# An antibody Fv interface on a DUF2789 protein

The target is a DUF2789 domain-containing protein from Pseudomonadaceae, with the sequence: MEMPIHKLSTLFDQLGLKSDPASIDAFIGSHMLPDGIKVSEAPFWSPSQAALLKEELLDDADWAPIVDELNERLHPRH

The starting binder is an antibody Fv, with the sequences: VH: QVQLVQSGAEVKKPGASVKVSCETSGYTFTHYFISWVRQAPGHGLEWMGWINPLVDTTNYAQKLQGRVTMTTDTSTSTAYMELRSLRSDDTAVYYCARNRLFSYILAYWGQGTLVTVSS VL: DIQMTQSPSSVSASVGDRVTITCRASQGIGNELAWFQHKPGKAPKLLIYAASKLQSGVPSRFSGSGSGTDFTLTISSLQPEDFATYYCQQGWSLPATFGQGTRLEIK

Structure prediction before any mutation:
């Protein structure tokens, strides 16, 4: 699972967030999303962060797995 | 198409500063890092740092910490790199480059700006 | 910092030859490896990213392989315009670091 975990660091850097593993885990633990809310639509993004996630996700299939990984980790249980 | 166009060559004295501009087009400026890289004569490529225009955060190479400032002007889609307290070994061609999305790989490069530092 | 070591430092070859250049990382970098072509007076040009993916507009005679620490750029049939210096770059961690370059000379 090295690629998804490493790619989260670069994704967090791109979003302007702390990107060390502990900070990523803390972010995920404090930003859980309800079922049916996609990560790109989360209320905790700034407008610029939300735009980046929505627009570039739709335009670049290479990033879908990493954003899907973040989306899964932000949803509780399962 | 993605383009990065840099300002022209500069000649500076030791102790002066230089500010190189990098005007971008063909993509959403705030969605990608802009990295700066230099190449001294007879040397390889040296990464100087990046700026994330989304949030205006920077990451500078440790060797240059305290001497370099990277900024952006979103209204003109332009990135800037200022290097202060110039020395003769700062003579190099300076490149701006746009990273790949969510990556530290440098995808599109400017044409380069020669900065010559001589007394 | 992750050091990138290229081999050979230079190579002399003829048009039509198959040329192989290697790059070794000082620690594992997954597939976060790119190859660039750099000609005097011009910007470096991205050829390969993610170790093996061909950048748009790059001729198919260029290919990349490898993962972890050992990576290879191959030019399957050298053309006169391929005279250049080639660099690898790791994209695994900051600072971004480059190989020292491999100068390809046409005989």
């Amino acid at each position: 699972m090295e690629m998804p975990i490493h790619k989260l660091s670069t994704l967090f850097d791109q979003l302007g967030l702390k990107s060390d593993p502990a900070s990523i885990d803390a972010f995920i633990g404090s930003h859980m999303l309800p079922d049916g809310i996609k990560v790109s639509e989360a209320p905790f993004w700034s407008p610029s962060q939300a735009a980046l996630l929505k627009e570039e996700l739709l335009d670049d299939a290479d990033w879908a797995p990493i954003v899907d990984e973040l989306n899964e980790r932000l949803h509780p249980r399962h | 198409q993605v383009q990065l166009v840099q300002s022209g060559a500069e000649v500076k004295k030791p102790g002066a500063s230089v500010k190189v501009s990098c005007e971008t087009s063909g993509y959403t400026f705030t969605h990608y890092f802009i990295s700066w890289v230099r190449q001294a004569p007879g040397h390889g490529l040296e990464w100087m740092g990046w700026i994330n225009p989304l949030v205006d955060t920077t990451n500078y190479a440790q060797k240059l910490q305290g001497r370099v400032t990277m900024t952006t002007d979103t209204s003109t889609s332009t990135a800037y790199m200022e290097l202060r307290s110039l020395r003769s070994d700062d003579t190099a061609v300076y490149y701006c480059a746009r990273n790949r999305l969510f990556s530290y790989i440098l995808a599109y490069w400017g044409q380069g700006t020669l900065v010559t530092v001589s007394s | 910092d992750i050091q990138m070591t290229q081999s050979p430092s230079s190579v002399s070859a003829s048009v039509g030859d198959r040329v192989t250049i290697t790059c070794r990382a000082s620690q594992g970098i997954g597939n976060e490896l790119a190859w660039f072509q750099h000609k005097p007076g011009k910007a470096p040009k991205l050829l390969i990213y993610a170790a093996s993916k061909l950048q748009s507009g790059v001729p198919s005679r260029f290919s990349g392989s490898g993962s972890g620490t050992d990576f290879t750029l191959t030019i399957s049939s050298l053309q006169p315009e391929d005279f250049a210096t080639y660099y690898c770059q790791q994209g695994w961690s900051l600072p971004a670091t480059f190989g020292q370059g491999t100068r390809l000379e046409i005989k």

Numbering is sequential along each chain, and binder residues are marked heavy or light. All structures and effects on binding described here are computed predictions, and none is measured.

The site is largely helical. It combines the hydrophobic target residues L11, L15, L52 and W63 with the polar T10 and Q14 and the acidic D13, E56 and D62. In the starting model, heavy F102 of CDR-H3 rests against target L11, Q14, L52 and W63, while heavy R100 pairs with target D62. CDR-H1 hydrogen-bonds to target Q14 and E56, CDR-H2 covers target D13 to G16, and the light chain reaches target H6, K7 and D62.

Each mutant is made from, and compared with, the best design so far. This design is called the reference and is initially the starting Fv.

## The light-chain edge

The predicted effect of light Y49H is neutral, and the reference is unchanged. The framework tyrosine only grazes target D62, and the smaller histidine has no persistent contact. In this background there seems to be little interaction to lose.

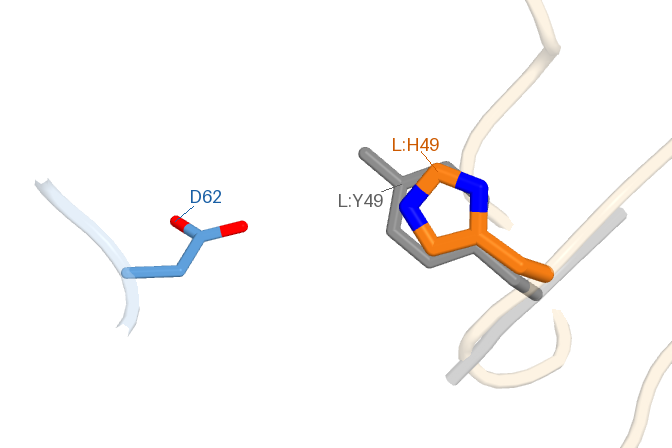
Light Y49H is shown beside target D62, with the old side chain in gray, the new one in orange and the target in blue. Dashes in these pictures mark polar contacts in a single prediction; only those that persist from model to model count as bonds in the text.

Light G91P is likewise neutral in the prediction and is not kept. The CDR-L3 glycine lies just within reach of target H6, whereas proline finds no stable partner; elsewhere, heavy W50 comes against target D13. The loop apparently tolerates a more constrained backbone without profiting from it.

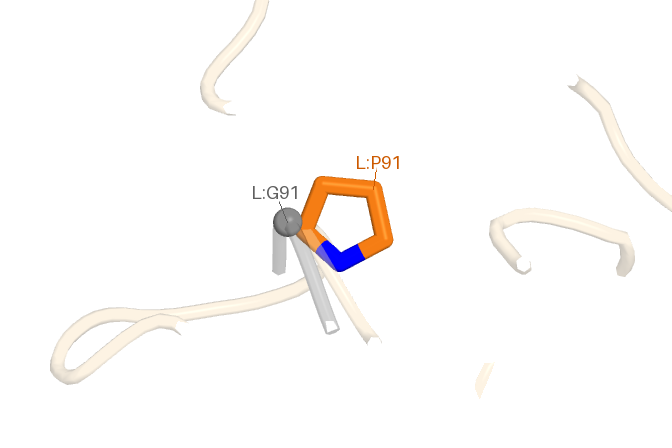
Light G91P is shown with no target residue near enough to be drawn.

## Heavy CDR-H2 and CDR-H1

For heavy V55L, the predicted effect is negligible, so valine stays. Both side chains rest on target G16. Heavy W50, T57 and N99 gain contacts with target D13, G16 and Q14 respectively, which shows that added contacts need not improve a design.

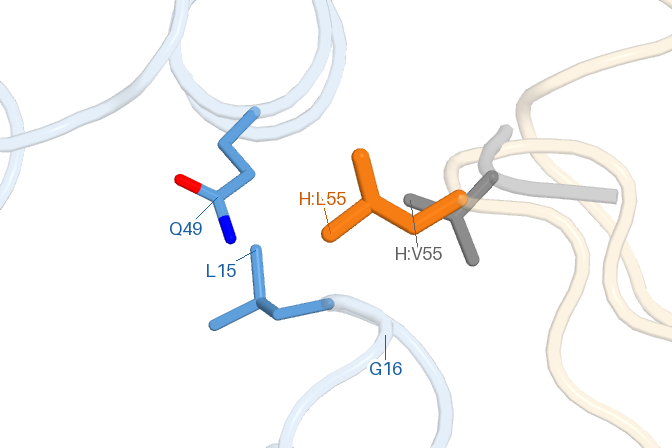
Heavy V55L is shown with target L15, G16 and Q49.

The neighbouring replacement, heavy L54I, has a neutral predicted effect and is also set aside. Leucine lies against target L15, S48 and L52, and isoleucine adds Q49. Heavy W50 meets target D13 and heavy N99 bonds to target Q14, but heavy Y32 loses target E56 and heavy F102 loses target L52. These gains and losses may cancel.

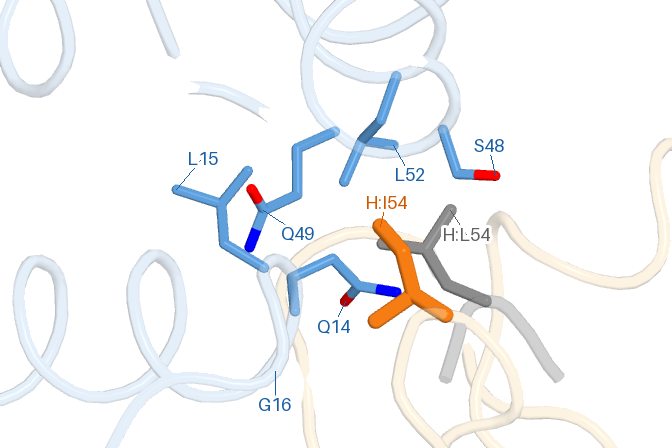
Heavy L54I is shown among target Q14, L15, G16, S48, Q49 and L52.

With heavy Y32E, the predicted effect is negative, and the reference stands. The CDR-H1 tyrosine leans on target E56 and hydrogen-bonds to it. The mutant cannot be placed reliably on the target, so its contacts are unknown. A plausible cause is that glutamate removes the ring and its hydrogen-bond donor while bringing a negative charge toward an acidic residue.

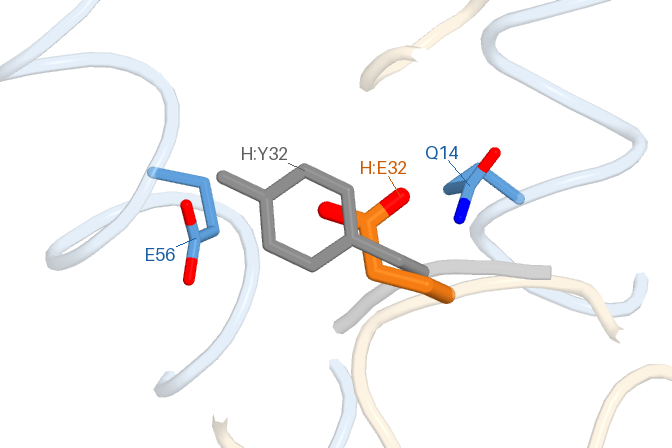
Heavy Y32E is shown with target Q14 and E56.

Heavy L54M has a positive predicted effect and becomes the reference. Methionine keeps the contacts of leucine with target L15, S48 and L52 and extends to Q49. Heavy W50, N99 and F102 gain target D13, Q14 and I66 respectively, while heavy F33 draws away from target D13.

Isoleucine reaches the same target residues without benefit, so touching Q49 cannot be the whole explanation. The flexible, unbranched methionine may fit this surface more easily, and it leaves the bond from heavy Y32 to target E56 intact.

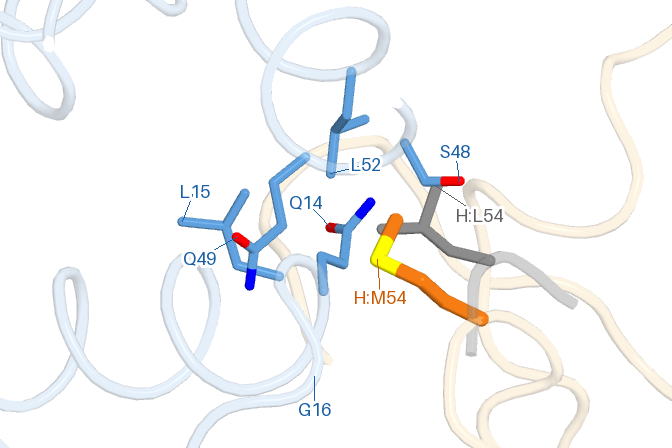
Heavy L54M is shown among target Q14, L15, G16, S48, Q49 and L52.

## Light CDR-L3 near target D13

The predicted effect of light L94D is positive, and the reference now carries it alongside heavy L54M. Leucine makes only marginal contact with target D13, and aspartate places a like charge close to that residue, which would ordinarily be unfavourable. The local contacts therefore do not explain the gain. It may arise indirectly, since heavy Y32 now touches target Q14 and heavy Y104 gains a hydrogen bond to target S9.

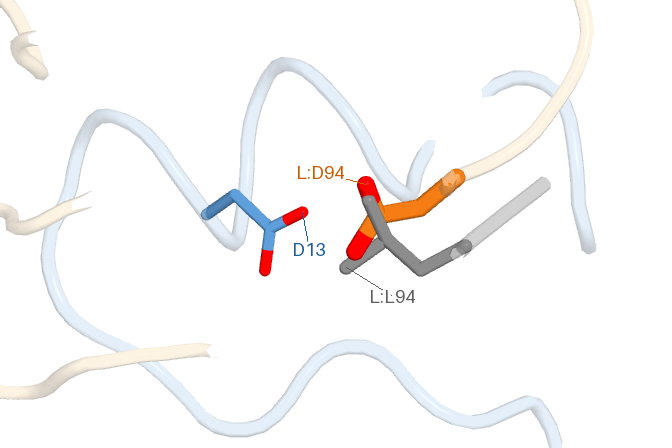
Light L94D is shown next to target D13.

## Heavy CDR-H3 and the adjoining CDR-H1

For heavy F102L, the predicted effect is negative, and phenylalanine is retained. In the reference, its ring contacts target L11, Q14, L52, I66 and V67, and its backbone hydrogen-bonds to target T10 and Q14. Leucine lies against only target L11 and W63, and the backbone bond to T10 shifts to target K7.

Although heavy F33 and light W92 gain contacts, the heavy N99 bond to target Q14 and the heavy R100 bridge to target D62 disappear. The larger ring probably fills this hydrophobic recess better and helps position the loop.

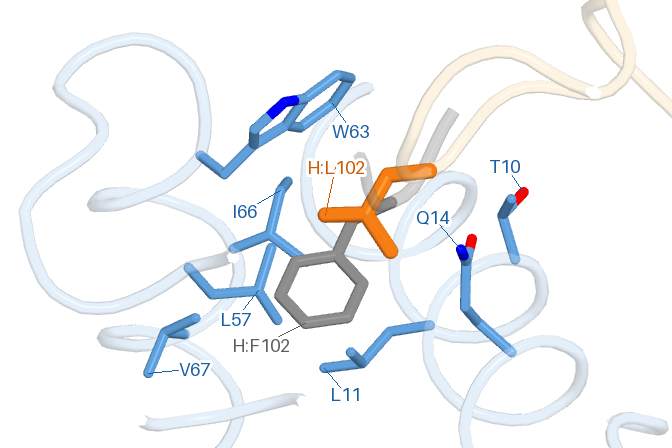
Heavy F102L is shown with target T10, L11, Q14, L57, W63, I66 and V67.

Heavy Y104N gives a negative predicted effect and is discarded. Tyrosine lies over target T10 and D13 and hydrogen-bonds to S9 and D13, whereas asparagine makes no lasting contact. Heavy F33 and L101 gain contacts, but the bonds from heavy N99 to target Q14 and from the heavy F102 backbone to target T10 are lost. Asparagine may be too short to span the gap.

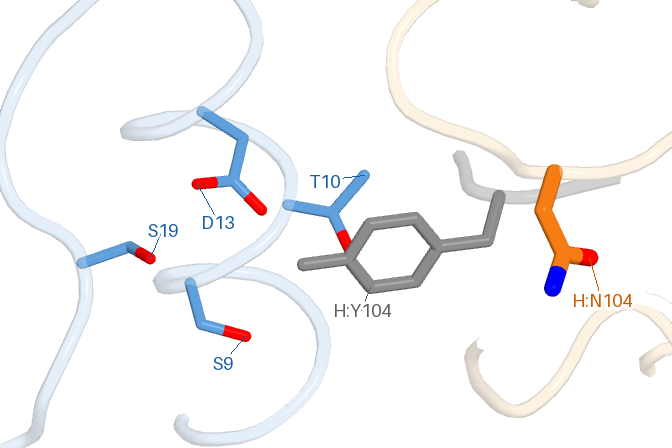
Heavy Y104N is shown with target S9, T10, D13 and S19.

With heavy Y104Q, the predicted effect is again negative, leaving tyrosine in place. The longer amide also fails to engage the target steadily, and amid nearby rearrangements heavy W50 loses target D13 and heavy N99 loses target Q14. Together, the two mutants suggest that polarity alone is insufficient. The rigid ring probably supplies a packing surface and holds the hydroxyl where it can bond.

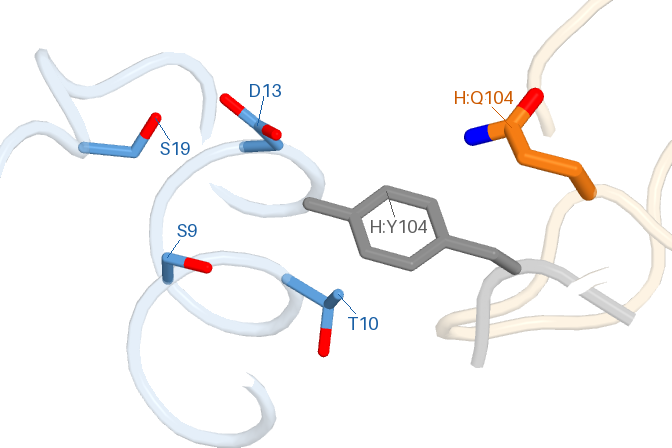
Heavy Y104Q is shown with target S9, T10, D13 and S19.

Heavy F33Y has a strongly negative predicted effect and is not carried forward. In this reference the CDR-H1 phenylalanine merely brushes target D13, while tyrosine sits against both D13 and Q14. Light W92 gains target M3, but heavy H31, Y32 and F102 lose target A51, Q14 and L52 respectively. The added hydroxyl may crowd this position and displace its neighbours, although the contacts do not fully account for so large a penalty.

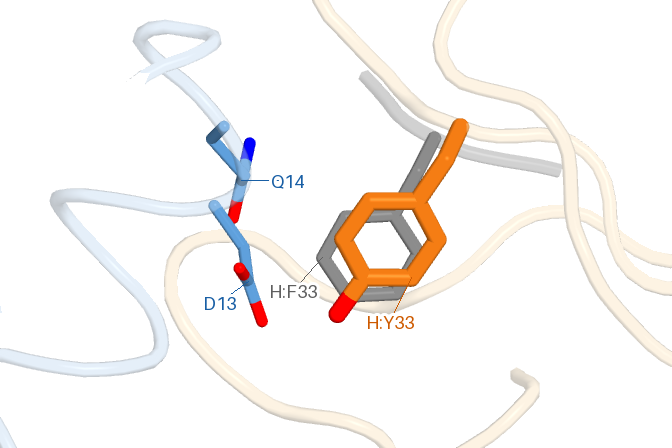
Heavy F33Y is shown beside target D13 and Q14.

The predicted effect of heavy L101K is negative, so leucine remains. Leucine contacts target E56 and W63. Lysine gives up W63 but stays against target E56, bonds to its backbone and forms salt bridges with E56 and D60.

These attractive interactions come with changes nearby: heavy R100 loses its bridge to target D62, heavy N52 loses its bond to the target Q14 backbone, and heavy F102 shifts from target I66 toward E56 and L57. The new charge pairs seem not to repay the lost hydrophobic contact and the disturbance.

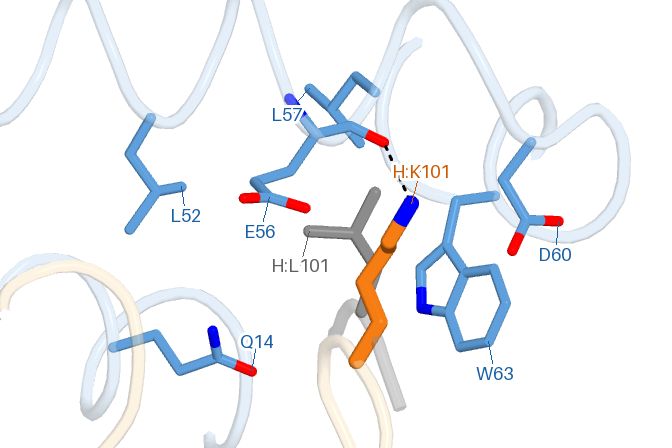
Heavy L101K is shown among target Q14, L52, E56, L57, D60 and W63.

## The acidic loop at target D60 and D62

For heavy R100N, the predicted effect is strongly negative, and the reference is unchanged. Arginine forms salt bridges with target D60 and D62, whereas the short, uncharged asparagine only skims target Q14. Heavy F102 also loses its backbone bond to target T10 and its contact with L52. The charge and reach of arginine probably anchor CDR-H3 to the acidic loop.

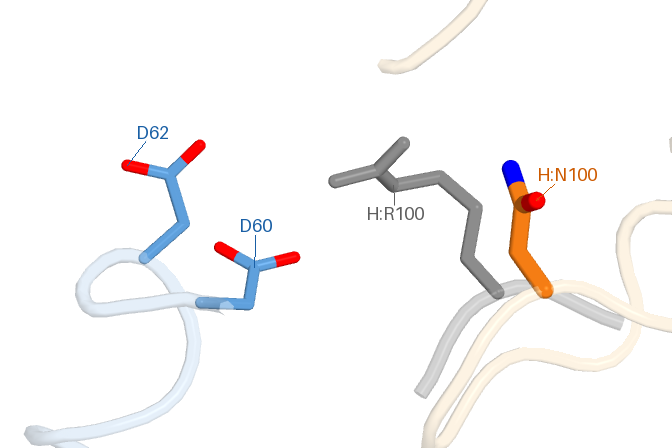
Heavy R100N is shown with target D60 and D62.

Light Y49P produces a large negative predicted effect and is rejected. In the present reference, tyrosine hydrogen-bonds to target D62, while proline has no regular target contact. Heavy F33 gains contacts, but heavy Y32, F102 and Y104 lose target Q14, I66 and S9 respectively.

Histidine also lacks target contact here yet is tolerated, albeit in a background without that hydrogen bond. The penalty may therefore reflect both the lost bond and distortion of the framework strand, since proline restricts the backbone and has no amide hydrogen.

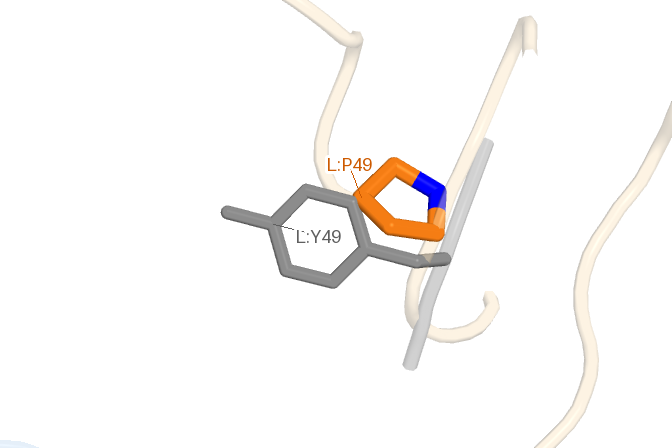
Light Y49P is shown with the old binder laid onto the new pose and no target residue near enough to be drawn.

## Heavy CDR-H1 against target D13 and Q14

With heavy F33L, the predicted effect is positive, and this mutant becomes the reference. Leucine settles against target D13 and Q14, where phenylalanine has only a glancing contact with D13. The only loss elsewhere is the contact of heavy Y32 with target Q14. Tyrosine reaches the same target residues and fares far worse, so size and shape are the likely difference. The smaller leucine appears to fit without pulling heavy H31 and F102 from their partners.

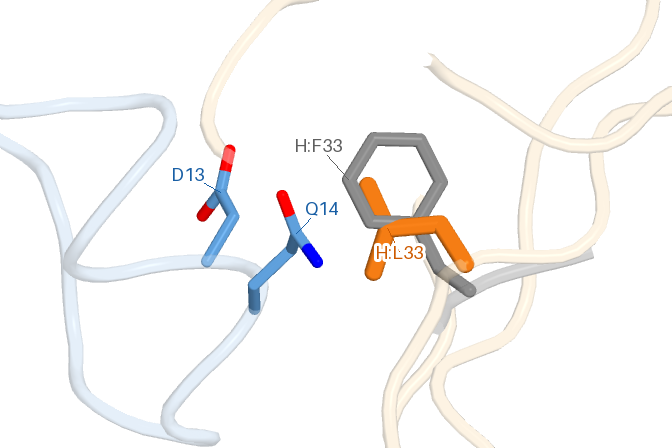
Heavy F33L is shown beside target D13 and Q14.

## The interface as a whole

The best design combines heavy F33L/L54M with light L94D. Its interface is modelled with confidence, and the predicted effect relative to the starting Fv is strongly positive.

Its sequences are: VH: QVQLVQSGAEVKKPGASVKVSCETSGYTFTHYLISWVRQAPGHGLEWMGWINPMVDTTNYAQKLQGRVTMTTDTSTSTAYMELRSLRSDDTAVYYCARNRLFSYILAYWGQGTLVTVSS VL: DIQMTQSPSSVSASVGDRVTITCRASQGIGNELAWFQHKPGKAPKLLIYAASKLQSGVPSRFSGSGSGTDFTLTISSLQPEDFATYYCQQGWSDPATFGQGTRLEIK

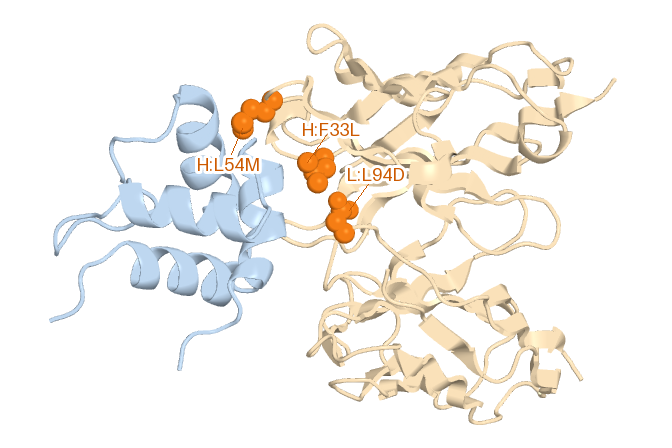
The final complex is shown with the target in pale blue, the binder in pale orange and the side chains of heavy F33L/L54M and light L94D as orange spheres.

The predictions favour an interface carried mainly by the heavy chain. In CDR-H3, they prefer a long cation at heavy 100 for target D60 and D62, a hydrophobic residue at heavy 101, an aromatic ring at heavy 102 for the recess around target L11 and L52, and tyrosine at heavy 104 for target S9, T10 and D13. Around this core, they favour tyrosine at heavy 32 facing target E56, a compact leucine at heavy 33 and a flexible methionine at heavy 54. Aspartate is preferred to leucine at light 94 for reasons that remain unclear, while heavy 55 and light 91 are indifferent to the replacements tried.

The predictions argue against shrinking the CDR-H3 anchors, placing an acid at heavy 32, adding a hydroxyl to the ring at heavy 33 and putting proline at light 49. They also disfavour lysine at heavy 101: even on this acidic surface, new salt bridges appear to be worth less than preserving the surrounding fit.